# Side-chain swaps in a minibinder against a Kineosporia NTF2 family protein

The target was a nuclear transport factor 2 (NTF2) family protein from Kineosporia.

Target sequence: MTTDLTTDHTTTLTALEARIQRLEDRAAIVDVVISYAAAIDRRDWDTWSSLFTDQVHVDFSEAGLPAADFPREQFVGFARQGLDPWPATQHLSPNHQVVIDGDEAVCYSSMYAQHHTEQGDYVMRGSYDNHLVRTANGWKIARLVQHVSWLEGDPRMATSS

Starting binder sequence: GKEKEIEFMIALLIDSAEVIKKQFEKVKNETNGYDKERAKRLLKINILHFQVMVVLLINKINE

Backbone model:
């Protein structure tokens, strides 16, 4: 009898913990996607780098770069090279749709990537599919797929120095 | 250092040219009107980004 009551409370607590974990996982995954956009605009490369697994698969082929597996530091270096010429950028990654399957997740977001110079702006519009894995250090992006819908302005604007 | 950066940027240009080539094959082979127009749009974007990488490489060489 006493063991049965103790088992009932333990079962209820375990179920509540699982529900809380699912809610916390969703929030953490969304925070990673938001941090991607926010950190790159601040040029906070340490934070931006921390969002990825040690090896990351990047598919920006719709933008003209081959899909490939990169060491994280190589991908971060590439991103720095592309962003550093722009005096200012603003990335918005809203409209999150999260699917969690155990220790793996996919988060869809819109991509609204704005790049500014005094001579003009370049804006890329589309979406991201972020594939995330749970690690000892939190949720990390293991695979990033960029889809391009259209662009406005001239991506060459910041290269005219 | 600078030499390794230039080598990496040259490799990226070569890879980007291959993406352009593959994207043009998609344009030629696509039969659905909507999908064909999308493929053409992506080809133009790919070429524009190739031009950006050319300029970035020139700038790196001139540093």
């Amino acid at each position: 009898m006493t063991t049965d009551l103790t088992t009932d409370h333990t079962t209820t607590l375990t179920a509540l913990e699982a529900r809380i974990q699912r809610l916390e996982d969703r929030a953490a995954i969304v925070d990673v996607v938001i941090s991607y956009a926010a950190a790159i605009d601040r040029r906070d490369w340490d934070t931006w780098s921390s969002l990825f697994t040690d090896q990351v698969h990047v598919d920006f082929s719709e933008a003209g770069l081959p899909a490939a597996d990169f060491p994280r530091e190589q991908f971060v270096g590439f991103a720095r090279q592309g962003l550093d010429p722009w005096p200012a950028t603003q990335h918005l990654s809203p409209n999150h749709q999260v699917v969690i399957d155990g220790d793996e997740a996919v988060c869809y977001s819109s991509m609204y990537a704005q790049h500014h110079t005094e001579q003009g702006d370049y804006v890329m519009r589309g979406s991201y599919d972020n594939h995330l894995v749970r690690t000892a250090n939190g949720w990390k992006i293991a695979r990033l797929v960029q889809h391009v819908s259209w662009l406005e302005g001239d991506p060459r604007m910041a290269t005219s120095s | 250092g600078k030499e390794k950066e230039i080598e990496f940027m040259i490799a990226l240009l070569i890879d980007s040219a291959e993406v352009i080539k593959k994207q043009f094959e998609k344009v030629k082979n696509e039969t659905n009107g909507y999908d064909k127009e999308r493929a053409k749009r992506l080809l133009k974007i790919n070429i524009l980004h190739f031009q950006v990488m050319v300029v970035l490489l020139i700038n790196k060489i001139n540093e």

Every structure and every effect on binding reported here came from computation, not experiment.

## Helix 2 and the target's C-terminal stretch

The first mutant was E5V/L48F/L56P. On binder helix 1, E5 grazed target Q81, while on helix 2, L48 rested against target P155 and L56 against target T159. Predicted affinity was lower, and the starting design remained the incumbent, the best design so far. The mutant could not be placed reliably on the target. Proline lacks the backbone NH that a helix relies on, which made L56P a plausible culprit, though it was not tested alone.

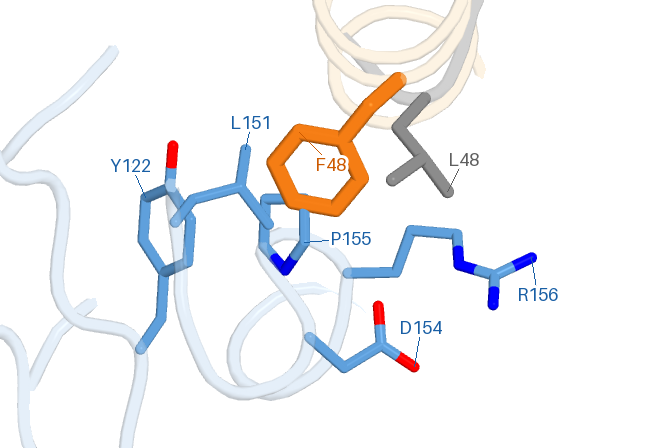
L48F laid onto the earlier design's pose near target L151, P155 and R156, with the old side chain gray, the new one orange and target residues blue. Dashes in these pictures mark polar contacts in a single prediction; only those that persist from model to model count as bonds in the text.

L48M exchanged the leucine lying on target P155 for a longer, more flexible nonpolar residue. Predicted affinity hardly moved, so the incumbent stayed. M48 kept the P155 contact and also reached target D154, apparently doing much the same job as leucine.

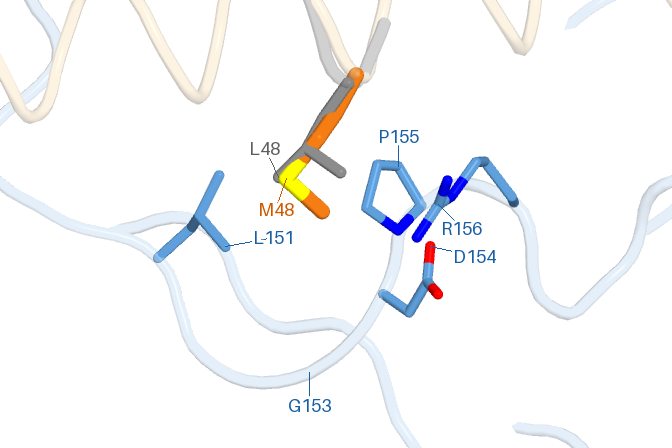
L48M beside target L151, D154, P155 and R156.

I45M/V52N/N59L ran along helix 2, where I45 met target L151, V52 lay against target P155 and R156, and N59 brushed target T159. This mutant had lower predicted affinity and was dropped. No dependable model of its complex emerged. V52N may have hurt by putting a polar amide at a packing position, but the other swaps could not be excluded.

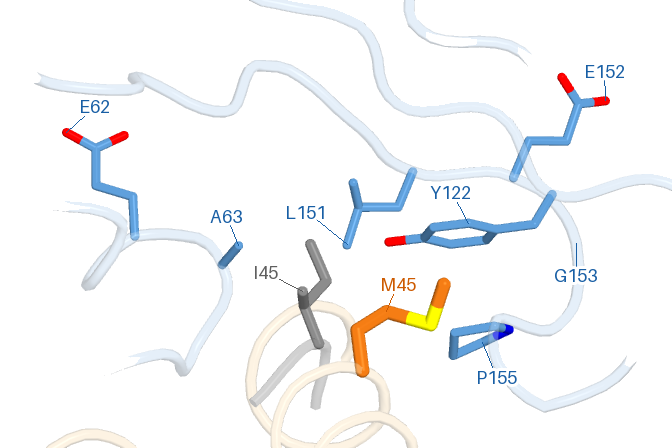
I45M among target E62, A63, Y122 and L151.

In F8Y/N46E/L48I, the outgoing F8 had touched target Q74, N46 had sat against target G64 and hydrogen-bonded to its backbone, and L48 had covered target P155. The result was lower predicted affinity, and the incumbent held. The binding geometry was uncertain, leaving no contacts to interpret. One possibility was that glutamate at 46, unable to donate a hydrogen bond as an amide does, suited the target's backbone poorly.

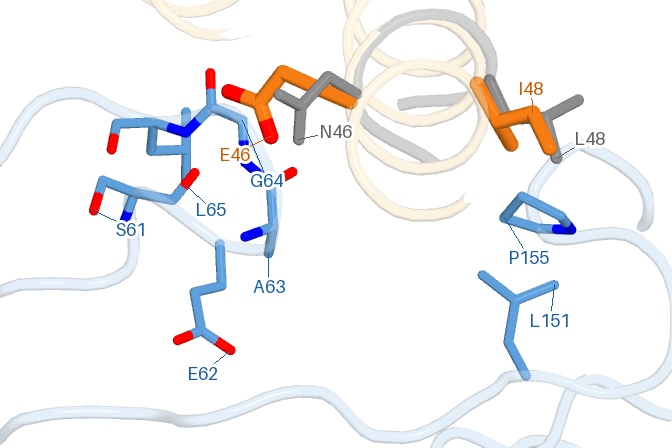
N46E/L48I laid onto the earlier design's pose, with target S61 to L65, L151 and P155.

L48H/Q51L replaced the leucine on target P155 and the glutamine that leaned on and hydrogen-bonded to target R156. Predicted affinity came out lower, and neither swap was kept. The complex could not be modelled with confidence. The pair made a nonpolar position polar and removed a hydrogen-bonding group, and either change might have been costly.

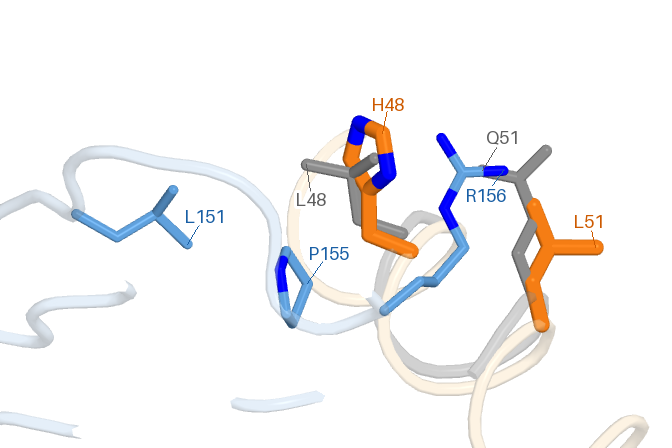
L48H/Q51L next to target L151, P155 and R156.

## The target's G64 loop and the edges of the interface

S16F/N46Q changed a residue on each binder helix, both of which had hydrogen-bonded to the backbone of target G64. Predicted affinity was higher, and this mutant became the incumbent. F16 lay against target G64 and L65, while Q46 hydrogen-bonded to the backbone of target S61 and E62 and contacted E62, A63 and G64. Binder L12 gained target L65 as M53 lost it, and binder I45 picked up target W150. A ring covering the loop and an amide with longer reach probably made a closer fit, although their shares could not be separated.

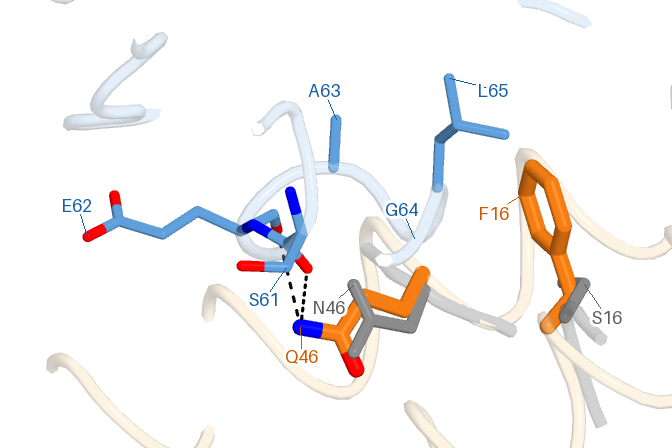
S16F/N46Q around target S61, E62, A63, G64 and L65.

N59R put a long, positive side chain near the end of helix 2, where asparagine had no lasting contact in the incumbent. Predicted affinity was about the same, and the swap was not retained. R59 did lie against target T159 and hydrogen-bond to the backbone of target A158 and T159. Bonds so close to the target's chain end may have gained little over bonds to water.

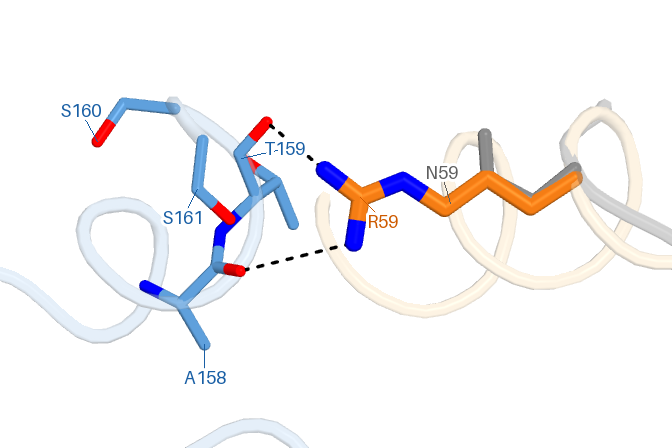
N59R with target A158, T159, S160 and S161.

Next came D15E/R38N/Q51M. Binder D15 had touched target P66, R38 had formed a salt bridge with target E62 and a hydrogen bond to the target V148 backbone, and Q51 had hydrogen-bonded to target R156. With predicted affinity lower, the mutant was set aside. E15 still met P66, but N38 made no stable contact and M51 only skimmed R156. Binder L12, I45 and Q46 also lost some packing. The missing polar pairings probably contributed, and new hydrogen bonds from binder R41 and N59 to the target's backbone did not compensate.

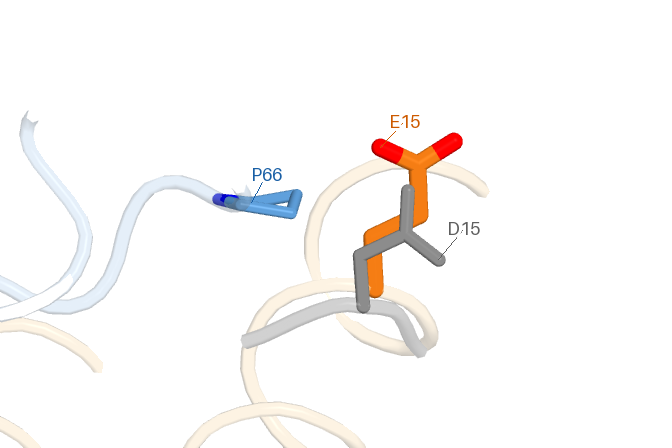
D15E beside target P66.

L48H was then tried alone, replacing a leucine that by now nestled against target L151, P155 and R156. It gave lower predicted affinity, so leucine stayed. H48 retained only P155, and binder F8 lost target Q74. The polar ring seemed to fit this patch less well than an aliphatic chain.

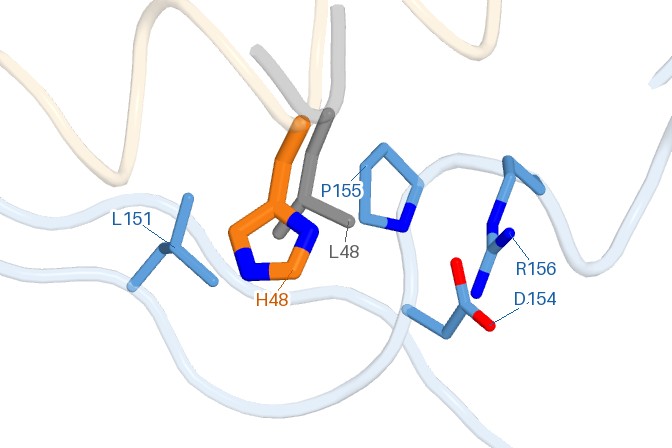
L48H near target L151, D154, P155 and R156.

## Helix 1 and target P66, Q74 and F78

F8T substituted a small polar residue for the ring that rested on target Q74. Predicted affinity was essentially unchanged, and the incumbent stood. T8 had no persistent partner, and packing was also lost between binder L12 and target L65 and between binder Q51 and target R156. Those contacts apparently carried little weight in this design.

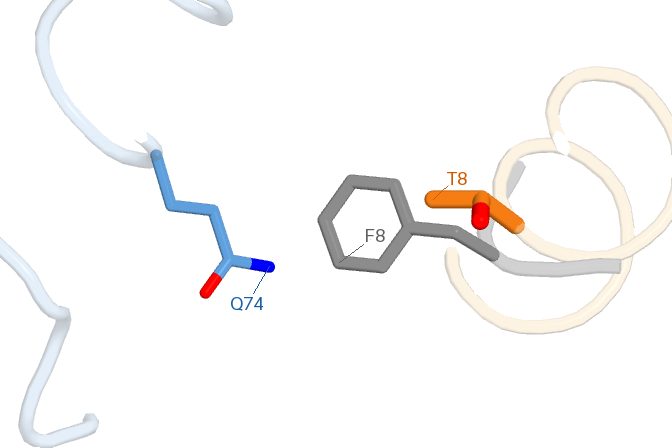
F8T next to target Q74.

L12F enlarged the helix 1 residue that touched target L65 and F78. This single swap brought higher predicted affinity and was carried forward. F12 sat against target L65 and P66, and binder V19 gained target S61, while binder F8 and Q51 lost their packing on target Q74 and R156, respectively. The broad ring probably covered the nonpolar part of the loop better than leucine had.

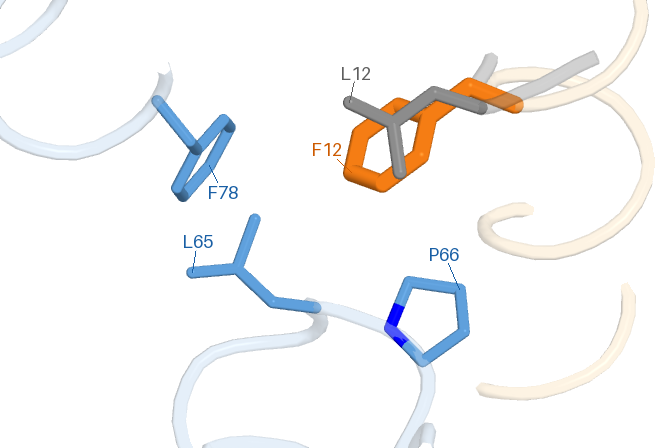
L12F with target L65, P66 and F78.

## Helix 2 between target A63 and the C-terminal stretch

L48I moved the branch point of the side chain lying on target L151 and P155. There was no appreciable change in predicted affinity, and the incumbent kept its leucine. I48 touched only P155. Since H48 had done the same and fared worse, nonpolar character seemed to matter more here than the exact set of neighbours.

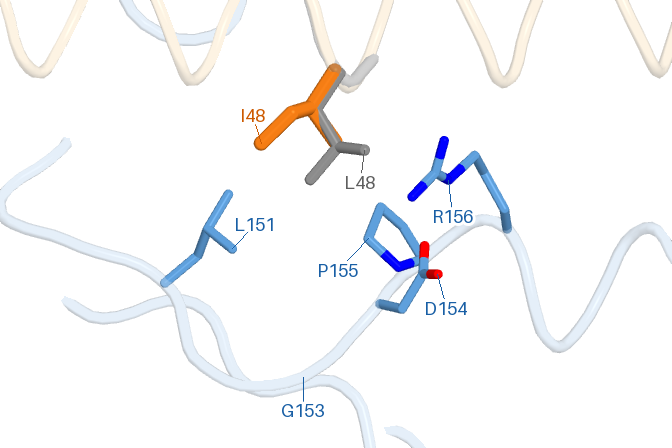
L48I beside target L151, D154, P155 and R156.

H49Q replaced a histidine that hydrogen-bonded to target Y122 and the target A63 backbone and pressed against A63 and P155. Predicted affinity was lower, and the incumbent was retained. Q49 preserved the Y122 bond and the P155 contact but let go of A63. Binder R41 and I45 lost target W150, and binder L42 lost target E62, although binder F8, F16 and Q51 gained packing. In this pose, the histidine's hold on A63 may have helped to seat helix 2.

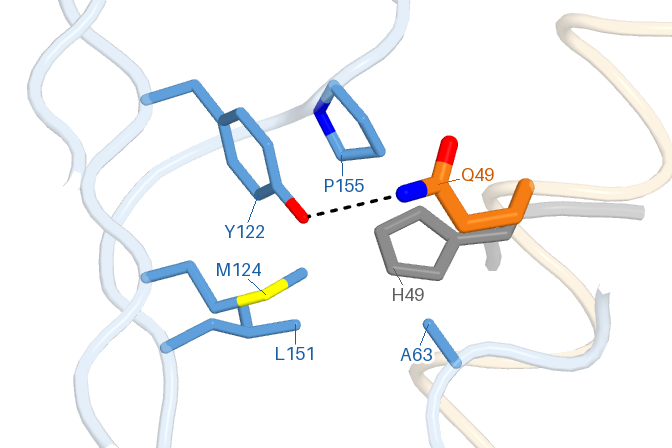
H49Q among target A63, Y122, M124, L151 and P155.

I45R/L48I/M53Q altered three nonpolar residues on helix 2. I45 had contacted target W150 and L151, L48 had contacted target L151 and P155, and M53 had no regular partner. Higher predicted affinity made this the new incumbent.

The binder shifted on the target. R45 hydrogen-bonded to the target E62 backbone and lay along target A63 and L151, I48 met target P155 and R156, and Q53 lightly brushed target L65 and F78. On helix 1, F8 gained target F70 and Q74, F12 traded target L65 for F78, D15 left target P66, and F16 left target G64. Arginine can pack with its stem while bonding with its tip, which may have favored the new pose. L48I alone had been neutral, but no single swap could be credited.

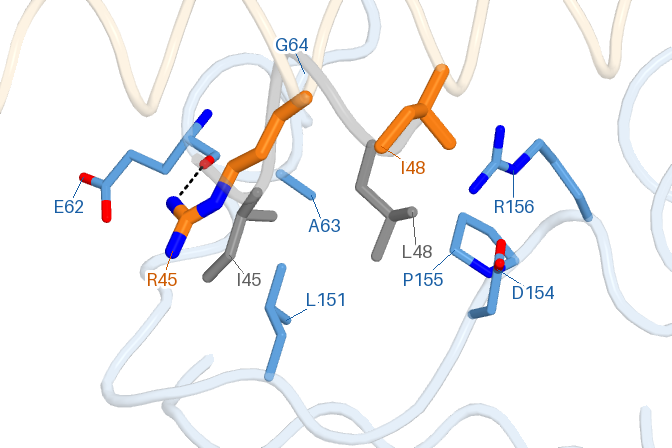
I45R/L48I with target E62, A63, L151, P155 and R156.

F8E/H49Q/Q51E followed. In the shifted pose, F8 touched target F70 and Q74, H49 hydrogen-bonded to the target A63 backbone and met target G64, L65 and P155, and Q51 hydrogen-bonded to target R156. Predicted affinity was higher, and all three swaps entered the incumbent.

E8 stayed against Q74, Q49 kept the histidine's packing without the A63 bond, and E51 formed a salt bridge with R156. That charge pair was a plausible source of the gain, though it was never isolated. H49Q had been unfavorable alone. Losing its A63 bond may have mattered less with R45 holding the adjacent target backbone, or the other swaps may simply have outweighed the cost.

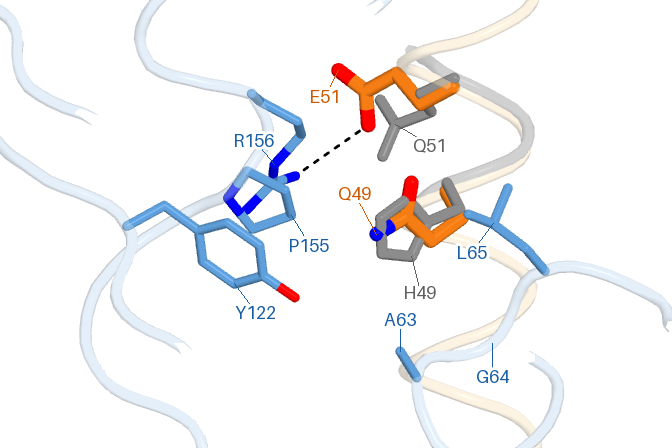
H49Q/Q51E near target A63, G64, L65, Y122, P155 and R156.

F24Y/V55G changed binder F24, which had no consistent contact with the target, and V55, which leaned on target T159. Predicted affinity remained roughly level, and neither swap was adopted. Neither Y24 nor G55 engaged the target steadily, and binder Q49 lost target P155. The valine's contact with T159 appeared to be dispensable.

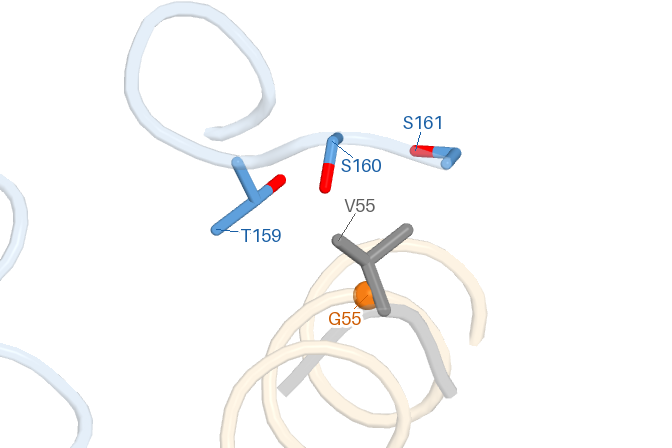
V55G beside target T159, S160 and S161.

## The whole interface

The best design overall was the incumbent produced by F8E/H49Q/Q51E, which differed from the start by F8E/L12F/S16F/I45R/N46Q/L48I/H49Q/Q51E/M53Q. Its predicted affinity was far higher than that of the starting design, and its interface was modelled with confidence.

Final binder sequence: GKEKEIEEMIAFLIDFAEVIKKQFEKVKNETNGYDKERAKRLLKRQIIQFEVQVVLLINKINE

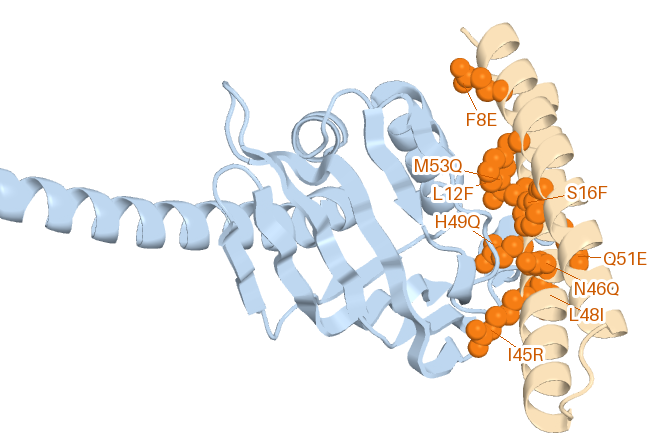
The final complex, with the target pale blue, the binder pale orange and the side chains that differ from the start as orange spheres.

The predictions favored a binder that held two parts of the target. At the stretch from E62 to P66 and the nearby F78, they favored phenylalanines at binder positions 12 and 16, glutamine at 46 against target G64, and arginine at 45 spanning the target E62 backbone and L151. At target P155 and R156, they favored an aliphatic residue at binder position 48 and glutamate at 51 to pair with the arginine, with valine retained at 52. Binder position 49 bridged the two regions, with histidine preferred before the pose shifted and glutamine accommodated afterward. Among the retained swaps, only L12F raised predicted affinity in a test by itself.

The predictions disfavored histidine at 48. Less certainly, because these swaps came in groups, they argued against proline within helix 2, a negative charge at 46, asparagine at 52, a nonpolar residue at 51, and removing R38 while it paired with target E62. Adding or removing peripheral contacts at binder positions 8, 55 and 59 made little difference to predicted affinity.